Scientist: A tryptophan sits in a loop of this target, a protease inhibitor I42 family protein from a candidate division NC10 bacterium. Our binder is a nanobody, numbered sequentially along its chain.

The target is: MPDLTLTEADNGRPVAVHVGDAITIRLPENASTGYRWSAASVDRAHVRVDPPRIERTSEAVGSAGTSVWTVRATQPGTTRLELRKARSWEQSAIERFTIDITVAER

The starting binder is: QVQLVETGGGLVQPGGSLKLSCAASGSSSTFIEMGWYRQAPGKQRELVATMYDNRPIFSEDSVKGRFTISRDNAKNTVYLQMNSLKPEDTAVYYCNAYDYTDGYDFYWGQGTQVTVSS

Modelled complex:
């Protein structure tokens, strides 16, 4: 299964995959500030998004980390995925990550 | 389906302590973020404390040093230890769990009443 890995540099990128493919998105965060990545919207007609996994450089308080997202292509079509970096108790985001995903039949 | 059930509320005198518990059922995995909100009569619901990736990441200023959030992943349960309680802590306390993959949806419990009065 081919792995496609995206980082913050891929923001706004059109992405083409096939049904059954997975996209890994790696986004930096420092959760001790309260600002973490969450999905702003997910079109479940074409993709499924797993709960994020957090990779940390250390267990020290205040350490930087990476929010790791797996997006699984389930049905043919085109969809937009948007993630936002925000505090869950505030309405505004300080960063956004968006990709346009085209899912083809195999 | 996910259900959150709070326990541990009650009537207590100023300076007393309570420990709230919130057990999540209907999910095979732990939530990455769980926390506690409260709502006093006539006021908007406010965030009290939240835990992200098994670390406390927020406490309301008025409760710092008095309230401690913790969790037990094996029991899928989040706790709020409340010490040095004051009359202004009187509220319904709600547990929540945040589904980061579902459009900012929170799952909410039914709430447990905490009353602090002499």
């Amino acid at each position: 299964m081919p792995d496609l890995t995206l980082t913050e540099a891929d923001n706004g990128r059109p992405v083409a995959v096939h049904v059954g493919d997975a996209i890994t998105i790696r986004l930096p965060e420092n959760a001790s500030t309260g600002y973490r990545w969450s999905a702003a919207s997910v079109d479940r007609a074409h993709v499924r998004v797993d709960p994020p996994r957090i990779e940390r450089t250390s267990e020290a308080v205040g350490s930087a980390g990476t929010s790791v997202w797996t997006v699984r292509a389930t049905q043919p079509g085109t969809t937009r995925l948007e993630l936002r970096k925000a505090r869950s108790w505030e309405q505004s985001a300080i960063e956004r990550f968006t990709i346009d995903i085209t899912v083809a039949e195999r | 389906q996910v259900q959150l059930v709070e326990t541990g509320g009650g009537l207590v005198q100023p300076g007393g302590s309570l420990k709230l518990s919130c057990a999540a059922s209907g999910s095979s995995s732990t939530f990455i973020e769980m926390g506690w909100y409260r709502q006093a009569p006539g006021k908007q619901r406010e965030l009290v404390a939240t835990m992200y990736d098994n670390r406390p990441i927020f406490s309301e200023d008025s409760v710092k040093g008095r309230f401690t959030i913790s969790r037990d992943n094996a029991k899928n349960t989040v706790y709020l230890q409340m010490n040095s309680l004051k009359p202004e802590d009187t509220a319904v306390y709600y547990c929540n769990a945040y589904d980061y993959t579902d459009g900012y949806d929170f799952y909410w419990g039914q709430g447990t009443q905490v009353t602090v009065s002499s």

Colleague: Every structure and outcome here is computed, and none is measured. The starting binder has no reliable pose, and it is our first incumbent, the best design so far.

Scientist: How does binding shift, if at all, with F to Y at position 58 in CDR2 and Y to T at position 100 in CDR3?

Colleague: The predicted shift is downward. Neither design docks convincingly, so contacts cannot say why.

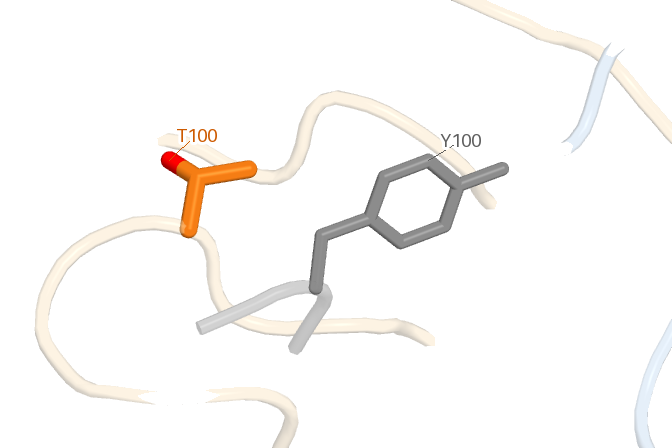
Y to T at position 100, with no target residue near enough to draw; close-ups show old side chains gray, new ones orange and target residues blue. In every panel, a dashed line is a polar contact in that particular model; the description keeps to bonds found in a majority of the models.

Scientist: Do F to W at position 58, Y to K at position 100 and Y to R at position 104 improve binding?

Colleague: No, predicted binding is worse. The variant adds two positive charges to CDR3, but still has no dependable pose to interpret.

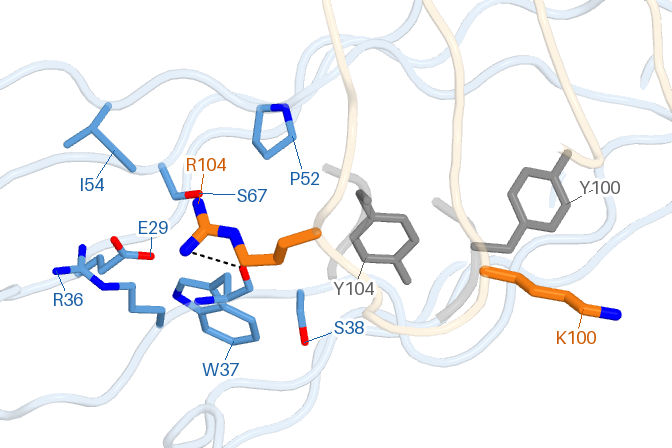
Y to K at position 100 and Y to R at position 104, with target E29, R36 and P52.

Scientist: After T to S at position 50, Y to M at position 52 and Y to I at position 98, how well does it bind?

Colleague: Less well, by prediction. Two aromatic rings go, but the pose remains too uncertain to blame either.

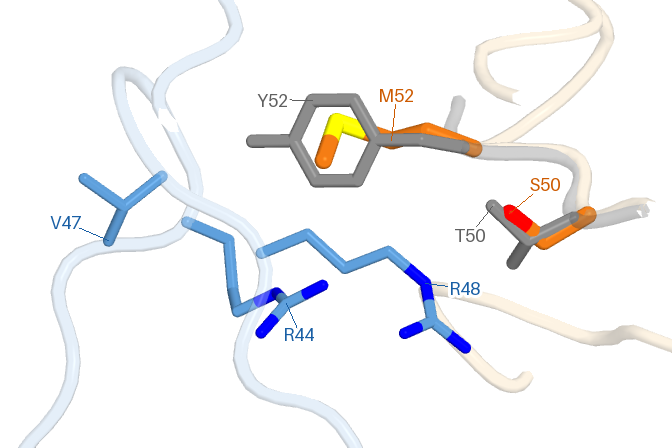
T to S at position 50 and Y to M at position 52, with target R44, V47 and R48.

Scientist: Which way does G to F at position 103 move binding?

Colleague: Downward, as modelled. A bulky ring replaces a flexible CDR3 glycine, again without a credible pose.

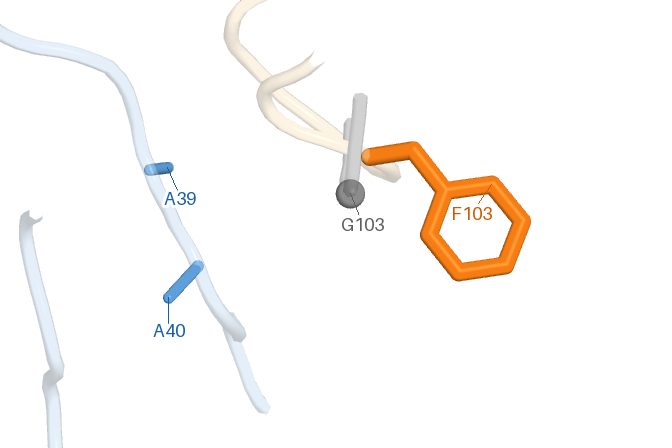
G to F at position 103, with target A39 and A40.

Scientist: Does Y to H at position 98 help?

Colleague: Yes, predicted binding improves, making this the incumbent. A defined pose appears, although this CDR3 histidine only grazes the target's R36. The smaller ring may help indirectly, by letting the loop settle.

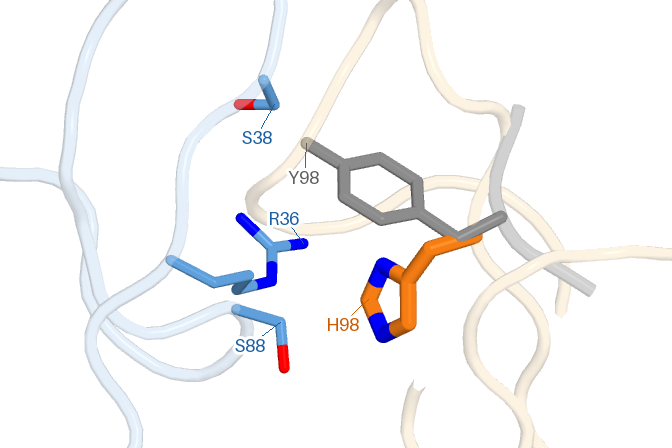
Y to H at position 98, with target R36, S38 and S88.

Scientist: How well does it bind after Y to F at position 100 and T to N at position 101?

Colleague: Far less well, the prediction says. In the incumbent, Y100 hydrogen-bonds to the backbone of target A39 and V49 and lies against D50, P51, P52 and W69, while binder T101 rests on target V42. The variant loses its reliable pose, and either substitution could be responsible.

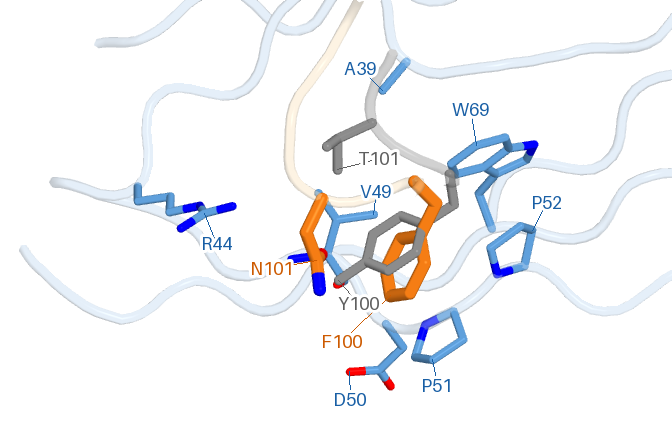
Y to F at position 100 and T to N at position 101, with target V49, P51 and W69.

Scientist: How does binding shift with R to V at position 55, Y to F at position 100 and G to D at position 103?

Colleague: Upward, in the prediction, and all three carry forward. The pose moves. In CDR2, R55 pairs with target E59 but sits near the like-charged R56, whereas V55 nestles against A31, S32 and R56. Binder F100 keeps the backbone bond to target A39 and now lies on R36, S38 and P52. Where the glycine makes only glancing contact, D103 hydrogen-bonds to target S38 and A39 and forms a salt bridge with R84. Each is plausible, but this variant cannot divide the credit.

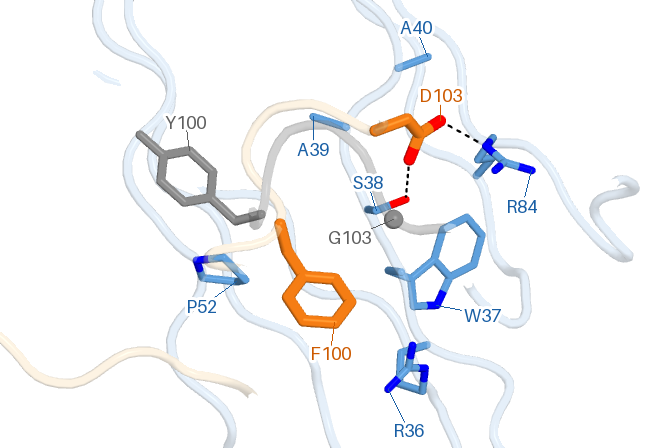
Y to F at position 100 and G to D at position 103, with target R36, S38, A39 and R84.

Scientist: Does N to G at position 54 improve binding?

Colleague: No, it is predicted to be roughly neutral, so the incumbent stays. This CDR2 position loses its hydrogen bond to target R56, but the backbone of binder D53 gains one, which may compensate.

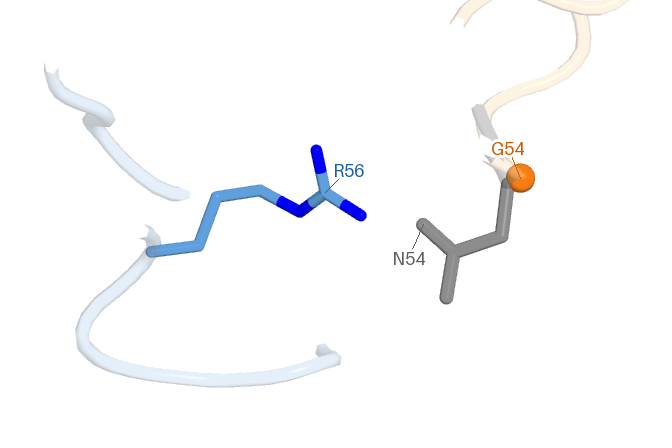
N to G at position 54, with target R56.

Scientist: After E to M at position 33, how well does it bind?

Colleague: The expectation is far weaker binding. E33, in CDR1, forms a salt bridge with target R36. Uncharged methionine cannot, and the pose becomes unreliable, suggesting that this charge pair anchors the binder.

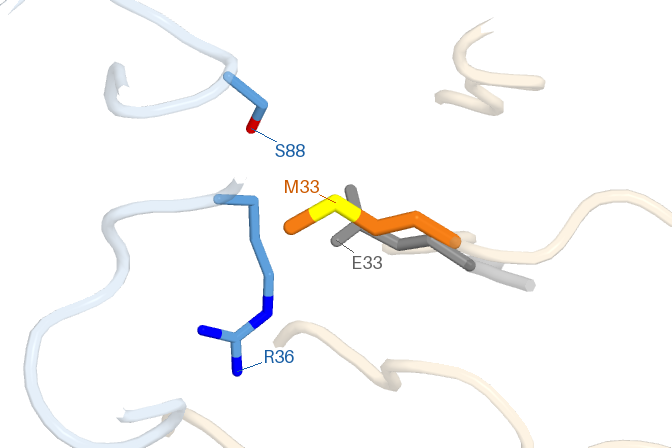
E to M at position 33, with target R36 and S88.

Scientist: What shift comes with D to S at position 99?

Colleague: A predicted drop. D99, in CDR3, leans on target P51, while serine makes no lasting contact. Binder T101 also leaves target D50, so the aspartate may help shape the loop.

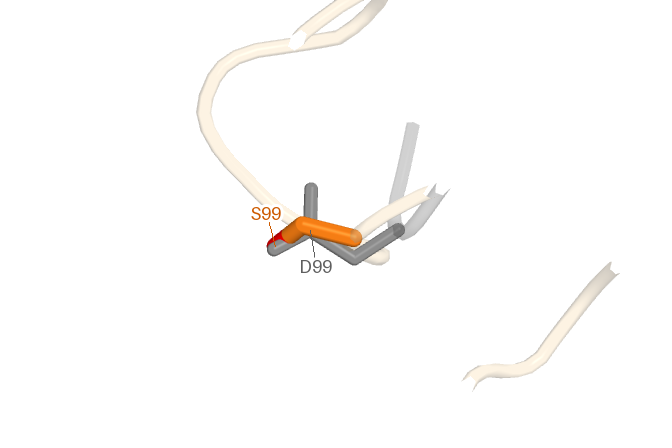
D to S at position 99, with no target residue near enough to draw.

Scientist: Is F to L at position 100 an improvement?

Colleague: No, modelled binding is about level, and the incumbent keeps phenylalanine. Leucine covers the same target residues, R36, S38 and P52, and preserves the backbone bond to A39. A nonpolar side chain apparently suffices without being aromatic.

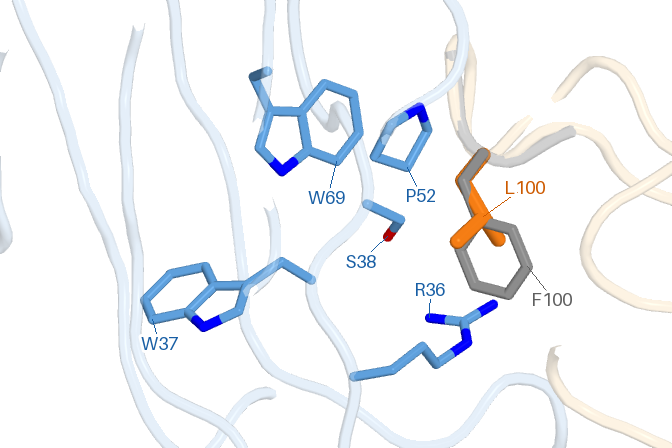
F to L at position 100, with target R36, S38 and P52.

Scientist: How well does it bind with Y to Q at position 52?

Colleague: Much less well, as computed. Y52, in CDR2, hydrogen-bonds to target E29 and fits against A31, R36 and I54. With glutamine, no trustworthy pose remains. It can form hydrogen bonds, but presumably lacks the ring's reach and broad surface.

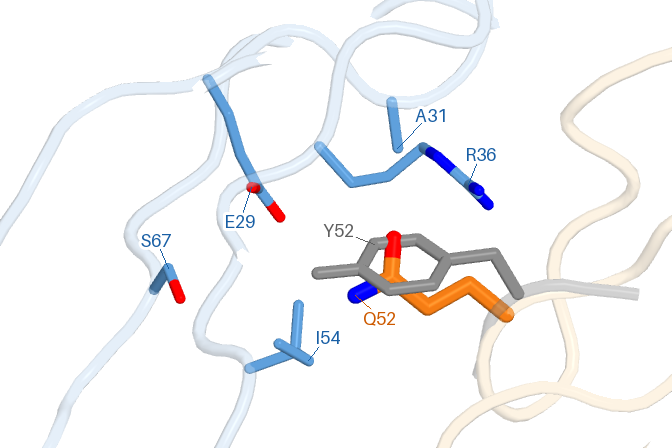
Y to Q at position 52, with target E29, A31, R36 and I54.

Scientist: How does binding respond to N to G at position 54, V to I at position 55 and D to N at position 102?

Colleague: It is not predicted to shift appreciably, so the incumbent stands. The glycine again gives up the bond to target R56, and the isoleucine keeps contact with R56 but not A31 or S32. Binder position 102 only skims the target with either side chain.

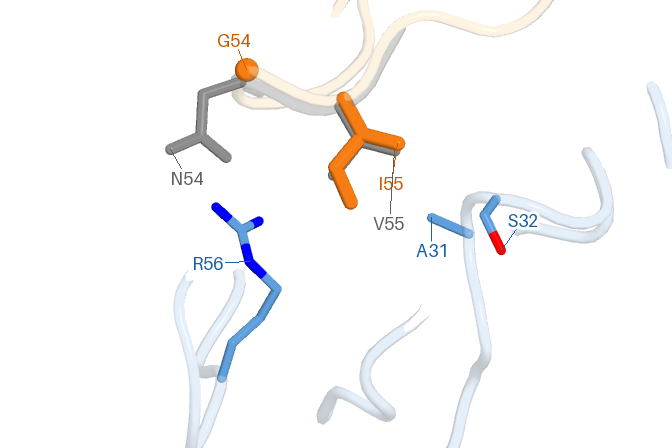
N to G at position 54 and V to I at position 55, with target A31, S32 and R56.

Scientist: Does V to R at position 55 improve binding?

Colleague: No, it makes predicted binding far worse. The restored arginine bonds to the backbone of target E59, but gives up valine's contacts with A31 and S32 and brings positive charge beside R56. Repulsion is a likely cause, and this lone reversal supports valine's share in the earlier gain.

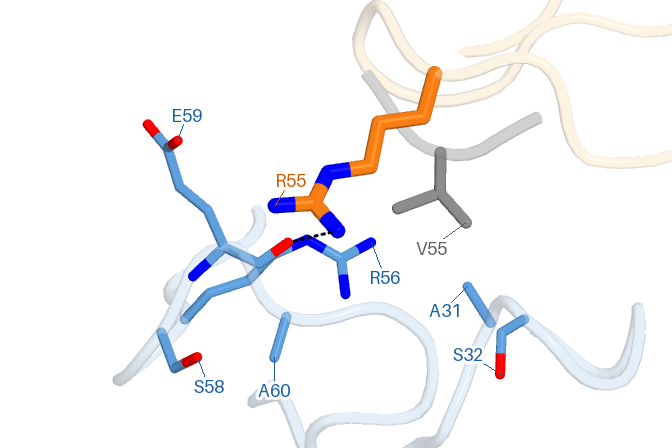
V to R at position 55, with target A31, S32, R56 and E59.

Scientist: After Y to F at position 52 and T to W at position 101, how well does it bind?

Colleague: Far less well, according to the prediction. The phenylalanine keeps tyrosine's packing but cannot hydrogen-bond to target E29. The tryptophan trades threonine's contacts with target D50 and P51 for A39, V42, R44 and V49. The missing hydroxyl, the added bulk or both could be costly.

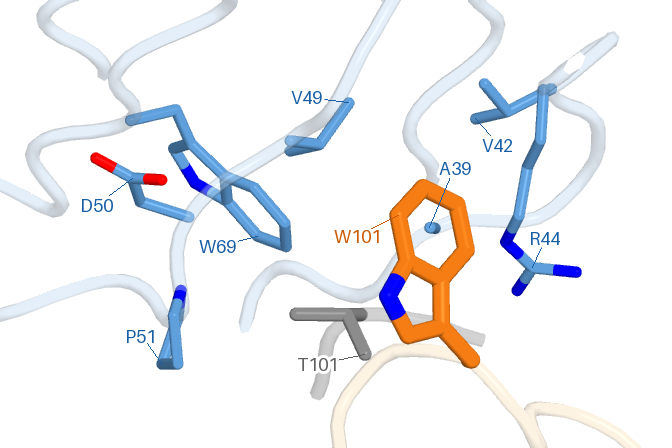
T to W at position 101, with target A39, V42, R44 and V49.

Scientist: Where does binding go with I to V at position 32 and D to E at position 103?

Colleague: It is predicted to rise, giving a new incumbent. In CDR1, the smaller valine stays on target P52 but leaves P51. The glutamate keeps the salt bridge to target R84 and the backbone bond to A39, drops the bond to S38 and gains contact with A40. Its length may suit the charge pair, though the two substitutions are not separated.

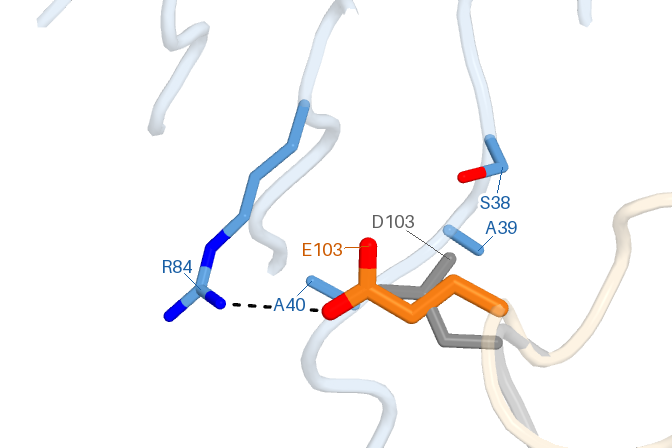
D to E at position 103, with target S38, A39, A40 and R84.

Scientist: Does F to Y at position 100 help?

Colleague: No, modelled binding is far worse. Tyrosine retains phenylalanine's contacts and even adds a hydrogen bond to target R36, so local contacts do not explain the fall. Elsewhere, binder I57 leaves target G34 and binder F106 leaves target S88. Accommodating the hydroxyl may disturb the wider fit in this pose.

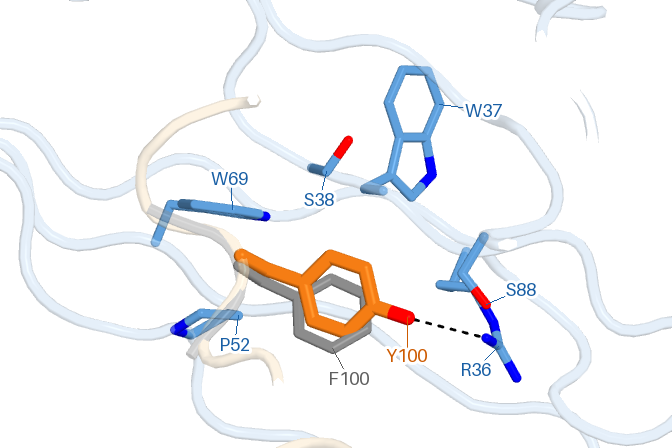
F to Y at position 100, with target R36, S38 and P52.

Scientist: After D to M at position 53 and E to Y at position 103, how well does it bind?

Colleague: Predicted binding is much weaker. Methionine touches target I54 as the aspartate does. Tyrosine lies against target A40 and R84, but loses the salt bridge and the backbone bond to A39. The pose shifts, pulling binder V55 off its contacts. The lost charge pair is a reasonable suspect, though not an isolated one.

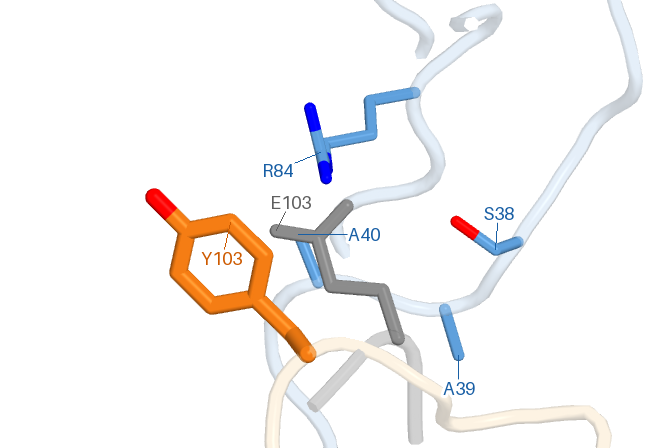
E to Y at position 103, with target S38, A39, A40 and R84.

Scientist: How does binding shift with Y to F at position 52 alone?

Colleague: Sharply downward, as predicted. Without the hydroxyl that bonds to target E29, the binder adopts a different pose, with the ring on target V49, D50, P51 and P52. That bond probably helps fix the binder's orientation.

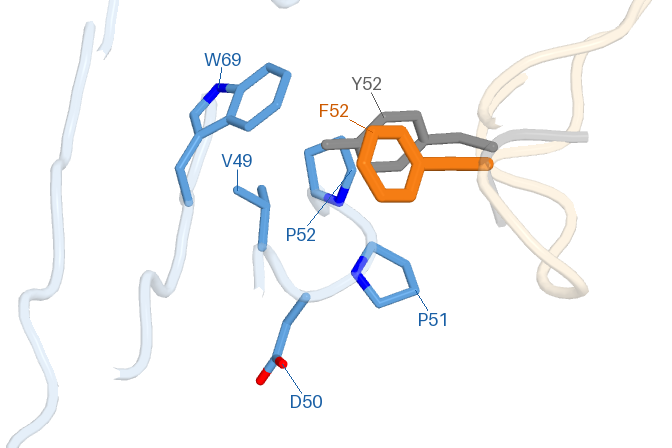
Y to F at position 52, with target V49, D50, P51 and P52.

Scientist: Which design comes out best overall?

Colleague: The incumbent carrying V32, V55, H98, F100 and E103. Its predicted binding is far better than the starting binder's, and its modelled interface is confident.

Its sequence is: QVQLVETGGGLVQPGGSLKLSCAASGSSSTFVEMGWYRQAPGKQRELVATMYDNVPIFSEDSVKGRFTISRDNAKNTVYLQMNSLKPEDTAVYYCNAHDFTDEYDFYWGQGTQVTVSS

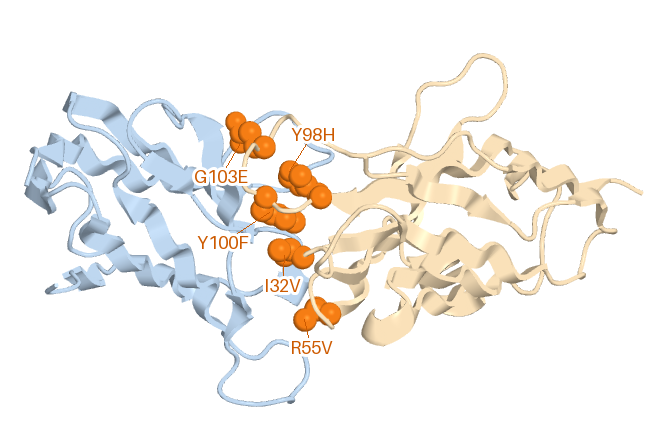
The final complex, with the target pale blue, the binder pale orange and side chains that differ from the start as orange spheres.

Scientist: So what does this target want from a binder?

Colleague: The predictions favor acidic partners for two target arginines: binder E33 for R36, and glutamate or aspartate at binder position 103 for R84. They favor tyrosine at binder position 52, with both its ring and its hydroxyl for target E29. Binder position 55 suits a compact nonpolar residue beside target R56, and position 100 suits phenylalanine or leucine, with the backbones of 100 and 103 bonding to target A39.

Binder H98 and D99 seem to support that arrangement, and L47 and I57 rest on the target's loop tryptophan, W89. Binder positions 54 and 102 look tolerant. In this pose, the predictions argue against positive charge at 55, tyrosine at 100, removing the hydroxyl at 52 and giving up either salt bridge.